Reshaping a minibinder for a Metastrongylidae SAM domain-containing protein

The starting design is a 94-residue helical minibinder that lays its second helix across a SAM domain-containing protein from Metastrongylidae.

Target sequence: MKVCENFYSSTSDPCKICVPVNDLSLEQVVVLSQPMKQWTIEKVASELKKILDPVIVTKFVEQQIDGRSLGLLTTDLLMTHMGLALGPALKVVDFVQSMRKLQESQQASVGAGEARVP

Starting design: SMVARKREMIRKEFEKLFKMIEEIREEIRKRASGEAKEDFMESVELKRAALIIIFRKVERFSDEKFEEQEETIKMVLKEIGSEKEELLKKVLAQ

Co-folded model of the target and the binder:
Amino acid sequence: MKVCENFYSSTSDPCKICVPVNDLSLEQVVVLSQPMKQWTIEKVASELKKILDPVIVTKFVEQQIDGRSLGLLTTDLLMTHMGLALGPALKVVDFVQSMRKLQESQQASVGAGEARVP
Amino acid sequence: SMVARKREMIRKEFEKLFKMIEEIREEIRKRASGEAKEDFMESVELKRAALIIIFRKVERFSDEKFEEQEETIKMVLKEIGSEKEELLKKVLAQ
Repeated sequence: MKVCENFYSSTSDPCKICVPVNDLSLEQVVVLSQPMKQWTIEKVASELKKILDPVIVTKFVEQQIDGRSLGLLTTDLLMTHMGLALGPALKVVDFVQSMRKLQESQQASVGAGEARVP
Repeated sequence: SMVARKREMIRKEFEKLFKMIEEIREEIRKRASGEAKEDFMESVELKRAALIIIFRKVERFSDEKFEEQEETIKMVLKEIGSEKEELLKKVLAQ
């Protein structure tokens, strides 16, 4: 999953333009419809399985990491209390930050009160 | 045509879901306060944004793409509808 700030760019496409939410599949857009801090333990595990070894993901279930807890984890907590190696720990922190930015970008792309359905 | 009828049925589902979103927003304003209100509002606004984006994508589909994606569209709208019903339950419990 790629997160960028949405820039208007007058240069060629790839360098300054974030991958916008319009490039996401219908299913991926649905994932963003629920605030990460409200994810259940099961939802957290389901999303982390996309980026981490299943053995590592079981540690999150065992520690009862829900979305609110996930957002509070630091590299130190992940390594010290959950025994993750540095690589996986960095992936989790990066994932959390990426999800926050993508949810913000999704809301920004539609604006309040914009786009009516008949 | 069959595709045109199916697309119109899907548009009616979107309309129903957008109306439900507005009902949830009103119930949040009436019933919730403080941090709970902020959390509920964040949730409903993300669901609204998702619906708008999905609607725009589906409206831009050719008829061939729509037929290819029809079951995915139905599944996605059902999932969002269920999430909205759960949110509404929490708001009404306020």

Along helix 2, binder L46, A49, A50, I53 and I54 meet a helical surface that includes target L26, V29, S33, Q106 and V110. On either side, binder D39 and E42 pair with target K37, and binder K57 hydrogen-bonds to the target backbone. Helix 3 rests on target L26, E27 and V30, while helix 1 reaches V117 in the target's tail. All structures and binding outcomes here are computed, not measured.

Each mutant is built on the best design so far, the incumbent, and compared with it. Replacements are always in the binder.

Mutant 1. Would V76A make this binder worse or better at binding the target? Prediction: Better. The helix 3 valine sits against target L26, E27 and V30, whereas alanine only grazes V30, and binder M75 also loses touch with target E27. The lost contacts do not explain the gain, though a smaller side chain may let the helix settle more comfortably. V76A is carried forward.

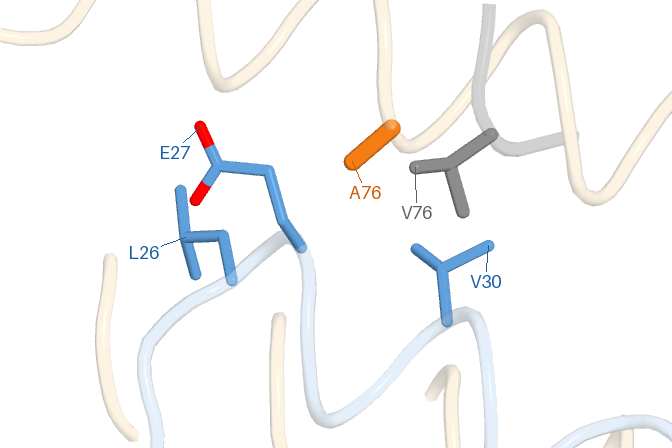
V76A beside target L26, E27 and V30, with the old side chain gray, the new one orange and target residues blue. The close-ups each come from a single predicted structure, whose polar contacts are dashed; the text goes by what most predictions agree on, which may be fewer bonds.

Mutant 2. Is the R48F version a better binder than the incumbent? Prediction: No, it is a poorer one. On helix 2, a salt bridge to target E114 gives way to nonpolar contact with target V110. The ring apparently cannot make up for the arginine's polar interaction.

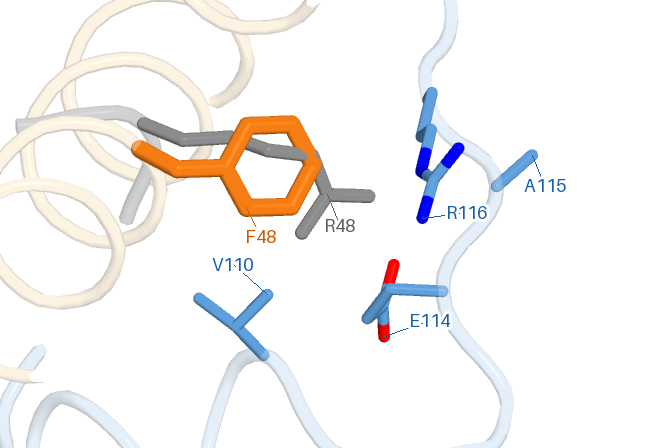
R48F with target V110, E114, A115 and R116.

Mutant 3. Does binding rise after S43L? Prediction: No, it falls. Leucine keeps this helix 2 serine's contact with target P35 and adds Q34, while target S33 loses a hydrogen bond to binder E83 and gains one to binder K47. A bulky, greasy side chain may fit poorly beside this target loop.

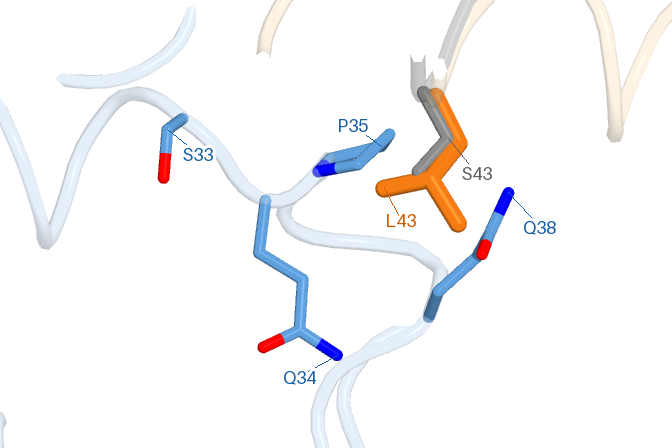
S43L near target S33, Q34, P35 and Q38.

Mutant 4. How does I80F alter the interaction with the target? Prediction: It is greatly diminished. The helix 3 isoleucine rests on target V30. Phenylalanine reaches target S33 too, and binder A49 gains contact with target Q107, but binder K47 loses its hydrogen bond to the S33 backbone. The ring probably crowds this spot.

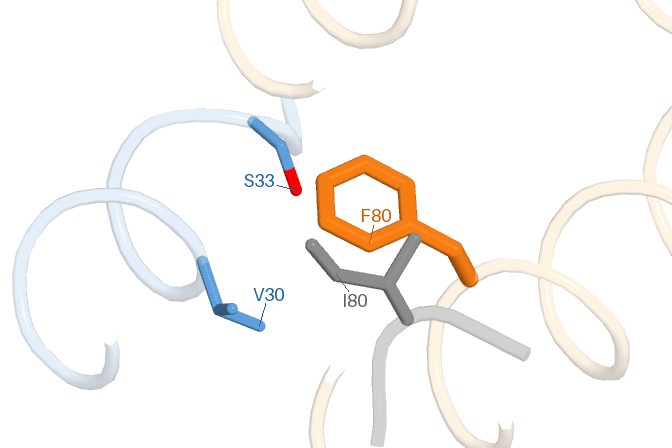
I80F beside target V30 and S33.

Mutant 5. Does the I54Q mutant hold the target more tightly? Prediction: Seemingly not; its grip loosens sharply. Isoleucine on helix 2 covers target L26 and V29, a nonpolar patch that would presumably suit an amide poorly. The mutant cannot be placed reliably on the target, so its contacts are unknown.

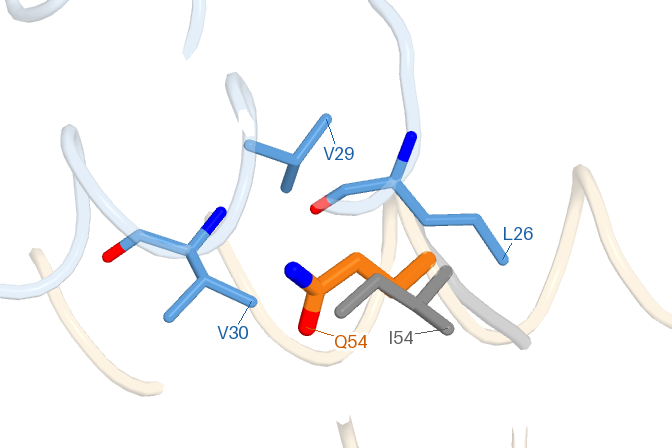
I54Q laid onto the earlier design's pose, with target L26, V29 and V30.

Mutant 6. Would I53T make binding worse or better? Prediction: Better. Isoleucine on helix 2 touches target V29, Q106 and V110, and threonine keeps only V29. Binder A50 gains a backbone hydrogen bond to target Q106, while binder K57 loses some contact with target N22. A smaller, polar side chain may leave the glutamine room to bond. I53T joins V76A in the incumbent.

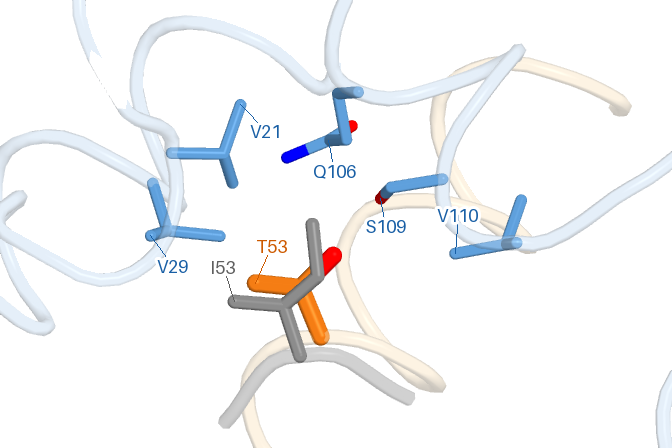
I53T among target V21, V29, Q106, S109 and V110.

Mutant 7. Does the K57F version outdo the incumbent? Prediction: No, it is a far poorer binder. Near the end of helix 2, lysine hydrogen-bonds to the backbone of target N22 and L24 and leans on L26. Phenylalanine touches N22 and L26 but has no donor for those bonds, which likely explains the loss.

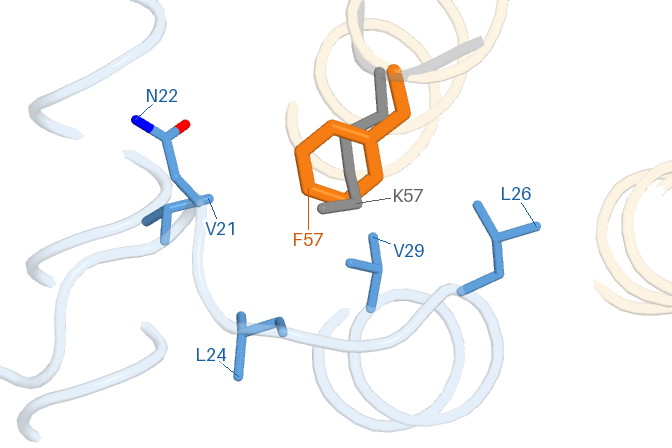
K57F with target N22, L24 and L26.

Mutant 8. Does S43I raise binding? Prediction: No, it lowers it. Isoleucine adds target Q38 to serine's contact with P35, but hydrogen bonds from binder D39, K47 and A50 to target Q38, S33 and Q106, respectively, disappear. As with leucine, nonpolar bulk here seems to disturb the surrounding polar contacts.

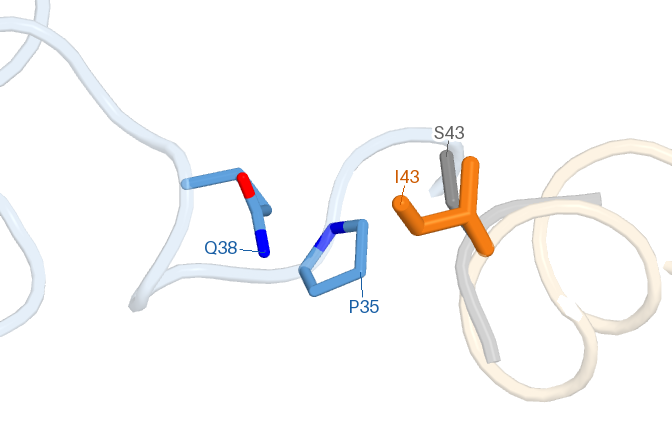
S43I beside target P35 and Q38.

Mutant 9. What does A50S do to the interaction? Prediction: It leaves it essentially unaltered. Alanine touches target S33 and bonds through its backbone to target Q106. Serine also bonds to Q106, and nestles against target V29 and S33 with hydrogen bonds to their backbones. These may only repay the cost of taking a hydroxyl out of water. The incumbent keeps alanine.

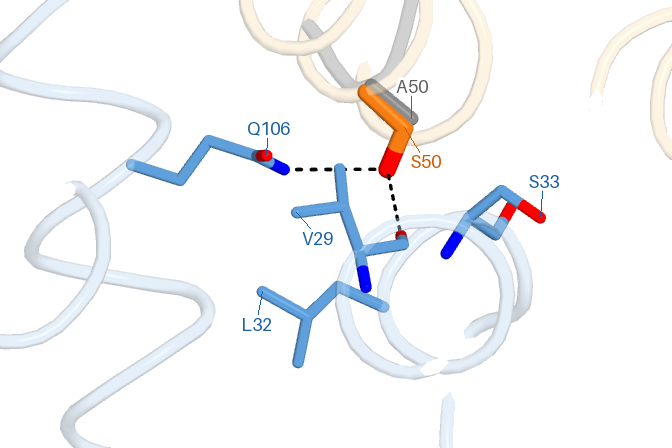
A50S among target V29, L32, S33 and Q106.

Mutant 10. Do F18Y, E42R and R48A together tighten the hold? Prediction: Seemingly not; the grip is much looser. Tyrosine on helix 1 keeps target V117 but trades P118 for a hydrogen bond to the A115 backbone. E42R turns a salt bridge with target K37 into a meeting of positive charges, and R48A removes bonds to the backbone of target G113 and A115. Repulsion is a plausible cause, but the three effects cannot be separated.

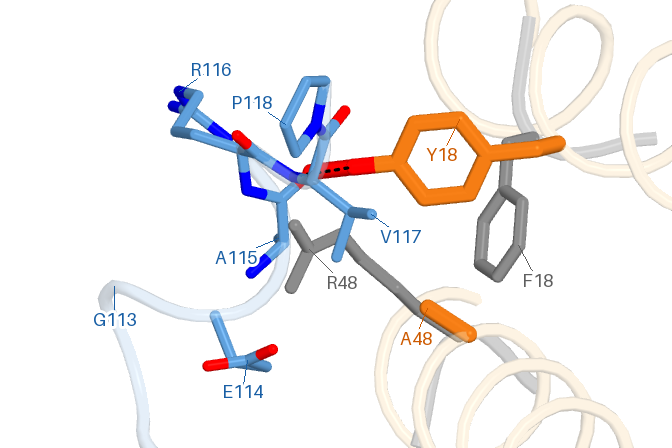
F18Y and R48A along the target stretch from G113 to P118.

Mutant 11. Would E83L leave the binder worse off or better? Prediction: Neither. The helix 3 glutamate hydrogen-bonds to target S33 and Q34, while leucine simply lies against Q34. Those bonds seem to add little, perhaps because water competes for them. Glutamate stays.

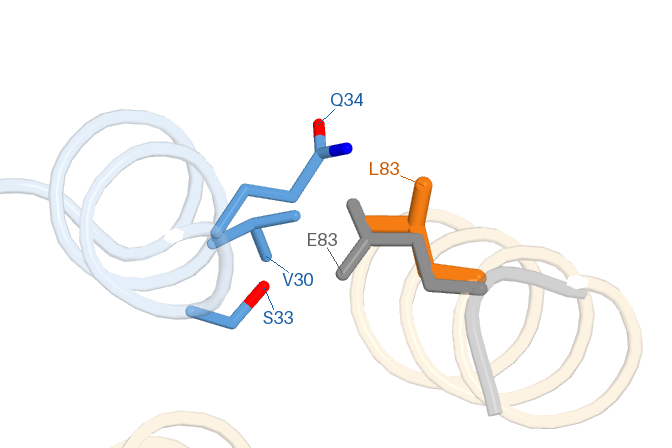
E83L near target V30, S33 and Q34.

Mutant 12. Is a version with E15G, A49G and A50I the better binder? Prediction: No, it is far poorer. In the incumbent, binder E15 touches target P118, A49 meets target Q106, and A50 lies against target S33. No dependable placement emerges for the mutant. Glycines may destabilize the helices and isoleucine may overfill a tight space, but no single replacement can be blamed.

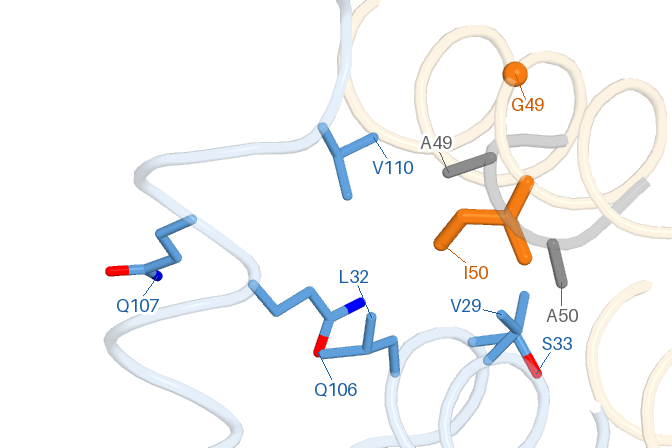
A50I and A49G with target V29, S33, Q106, Q107 and V110.

Mutant 13. Does binding rise after E45K, L46F and A50S? Prediction: Yes, it rises. Lysine settles against target Q107, which glutamate only brushes. Phenylalanine offers a broader face to leucine's partners, target S33, P35, Q103 and Q107, and serine again bonds to target V29, S33 and Q106. Binder K47 gains a bond between its backbone and that of target S33, although binder D39 loses its salt bridge to target K37. The gain belongs to the set, and all three are carried forward.

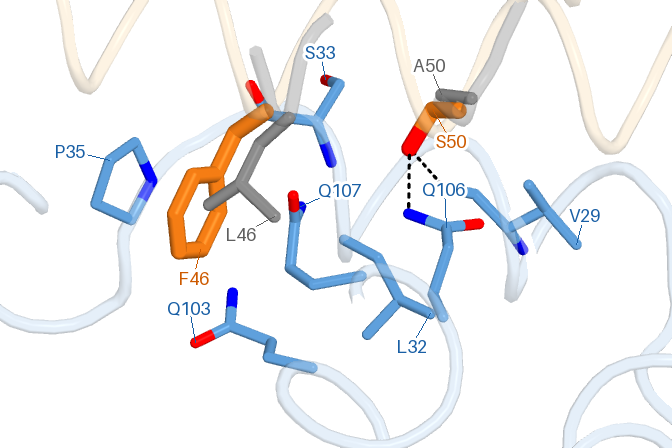
L46F and A50S among target V29, S33, P35, Q103, Q106 and Q107.

Mutant 14. How does the reversal F46L change the interaction? Prediction: It is diminished. Leucine touches the same target residues as the ring, but the new backbone bond between binder K47 and target S33 is lost. This isolates a contribution from phenylalanine, which may seat helix 2 more favorably, and it stays.

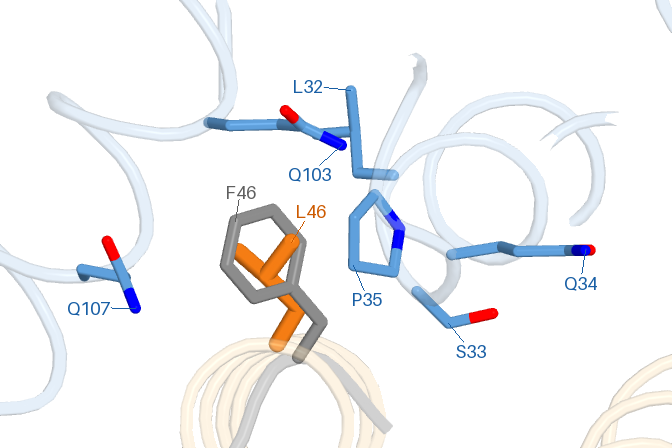
F46L with target S33, P35, Q103 and Q107.

Mutant 15. Does the R60Q mutant hold on more tightly? Prediction: Seemingly not; its grip stays similar. Arginine at the end of helix 2 hardly reaches target N22, and glutamine finds no lasting partner, so little appears to be at stake. The incumbent stands.

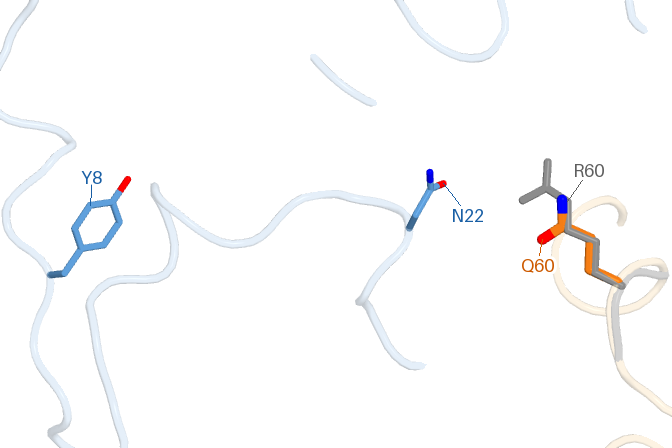
R60Q near target Y8 and N22.

Mutant 16. Would F55L make binding worse or better? Prediction: Neither. The helix 2 phenylalanine touches P118 at the tip of the target's tail, while leucine makes no consistent contact. That touch seems dispensable, and the replacement is not adopted.

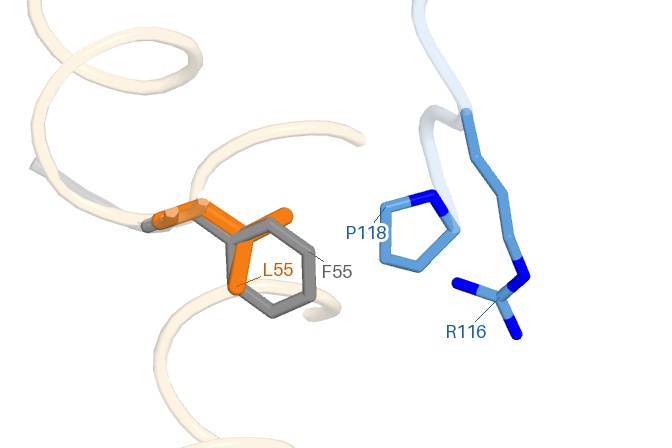
F55L beside target R116 and P118.

Mutant 17. Is the F46H version better than the incumbent? Prediction: No, they are on par. Histidine keeps target S33, P35 and Q103 but lets go of Q107. Since it matches phenylalanine where leucine falls short, a flat ring may matter more than greasiness. Phenylalanine remains.

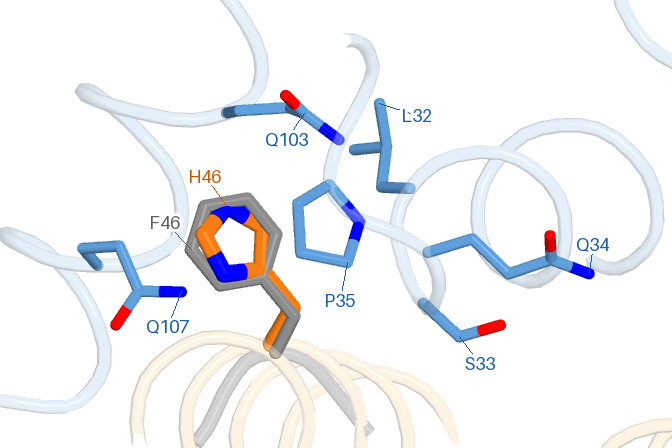
F46H among target S33, P35, Q103 and Q107.

Mutant 18. Does binding go up with F18L? Prediction: No, it stays flat. Phenylalanine on helix 1 spans target V117 and P118, and leucine retains only V117, again suggesting that contact with the terminal proline adds little. The incumbent is unchanged.

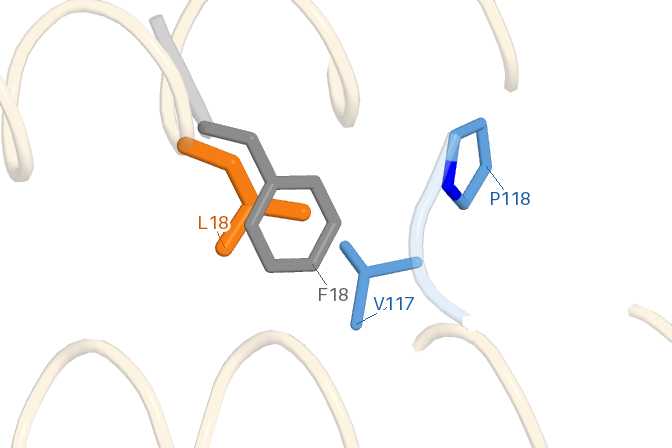
F18L with target V117 and P118.

Mutant 19. How does T72R affect the interaction? Prediction: It leaves it about the same. On helix 3, threonine's contact with target L26 gives way to a salt bridge with target E27, and binder K57 and I73 also lose touch with L26. The new charge pair and the lost packing may cancel, and threonine stays.

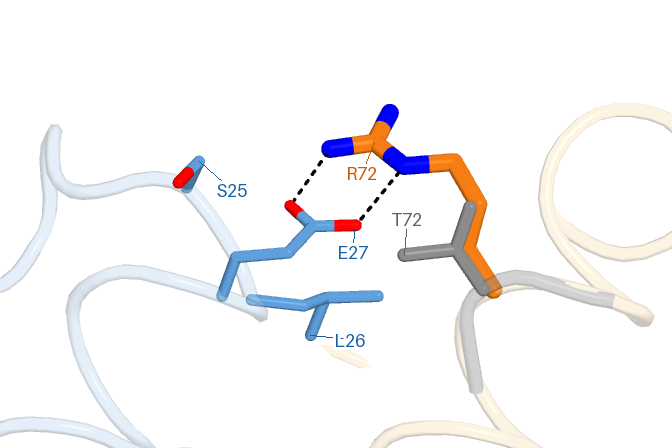
T72R near target S25, L26 and E27.

The best design overall is mutant 13, which carries E45K, L46F, A50S, I53T and V76A. It is predicted to bind far better than the starting design, with a confidently modelled interface.

Final design: SMVARKREMIRKEFEKLFKMIEEIREEIRKRASGEAKEDFMESVKFKRASLITIFRKVERFSDEKFEEQEETIKMALKEIGSEKEELLKKVLAQ

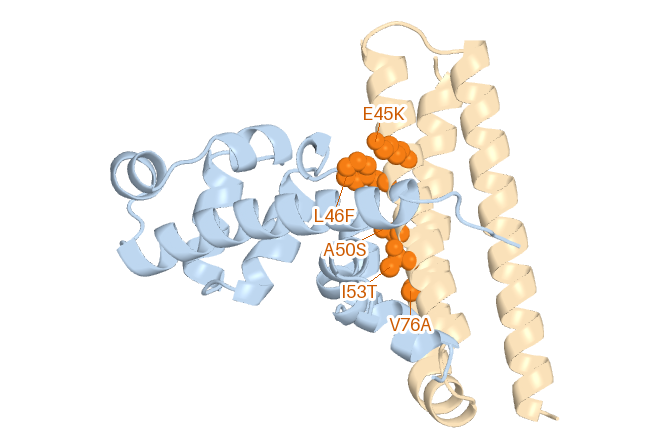
The final complex, with the target pale blue, the binder pale orange and side chains that differ from the start as orange spheres.

So what does this target want? The predictions favor an interface carried by binder helix 2, with a nonpolar I54 over target L26 and V29, K57 donating hydrogen bonds to the backbone of target N22 and L24, and a flat ring at position 46 against target S33, P35 and Q103. They favor modest side chains nearby: serine at 43, alanine or serine at 50, threonine at 53 and, on helix 3, alanine at 76. Arginine fares better than phenylalanine at 48, and an acidic residue at 42 looks sensible opposite target K37, though that evidence comes from a combined mutant.

The predictions argue against greasy bulk at binder position 43, phenylalanine at 57 or 80, and glutamine at 54, while positions 18, 55, 60, 72 and 83 tolerate the single replacements tried. On this surface, they tend to reward a comfortable fit that preserves hydrogen bonds to the target backbone over extra contact for its own sake.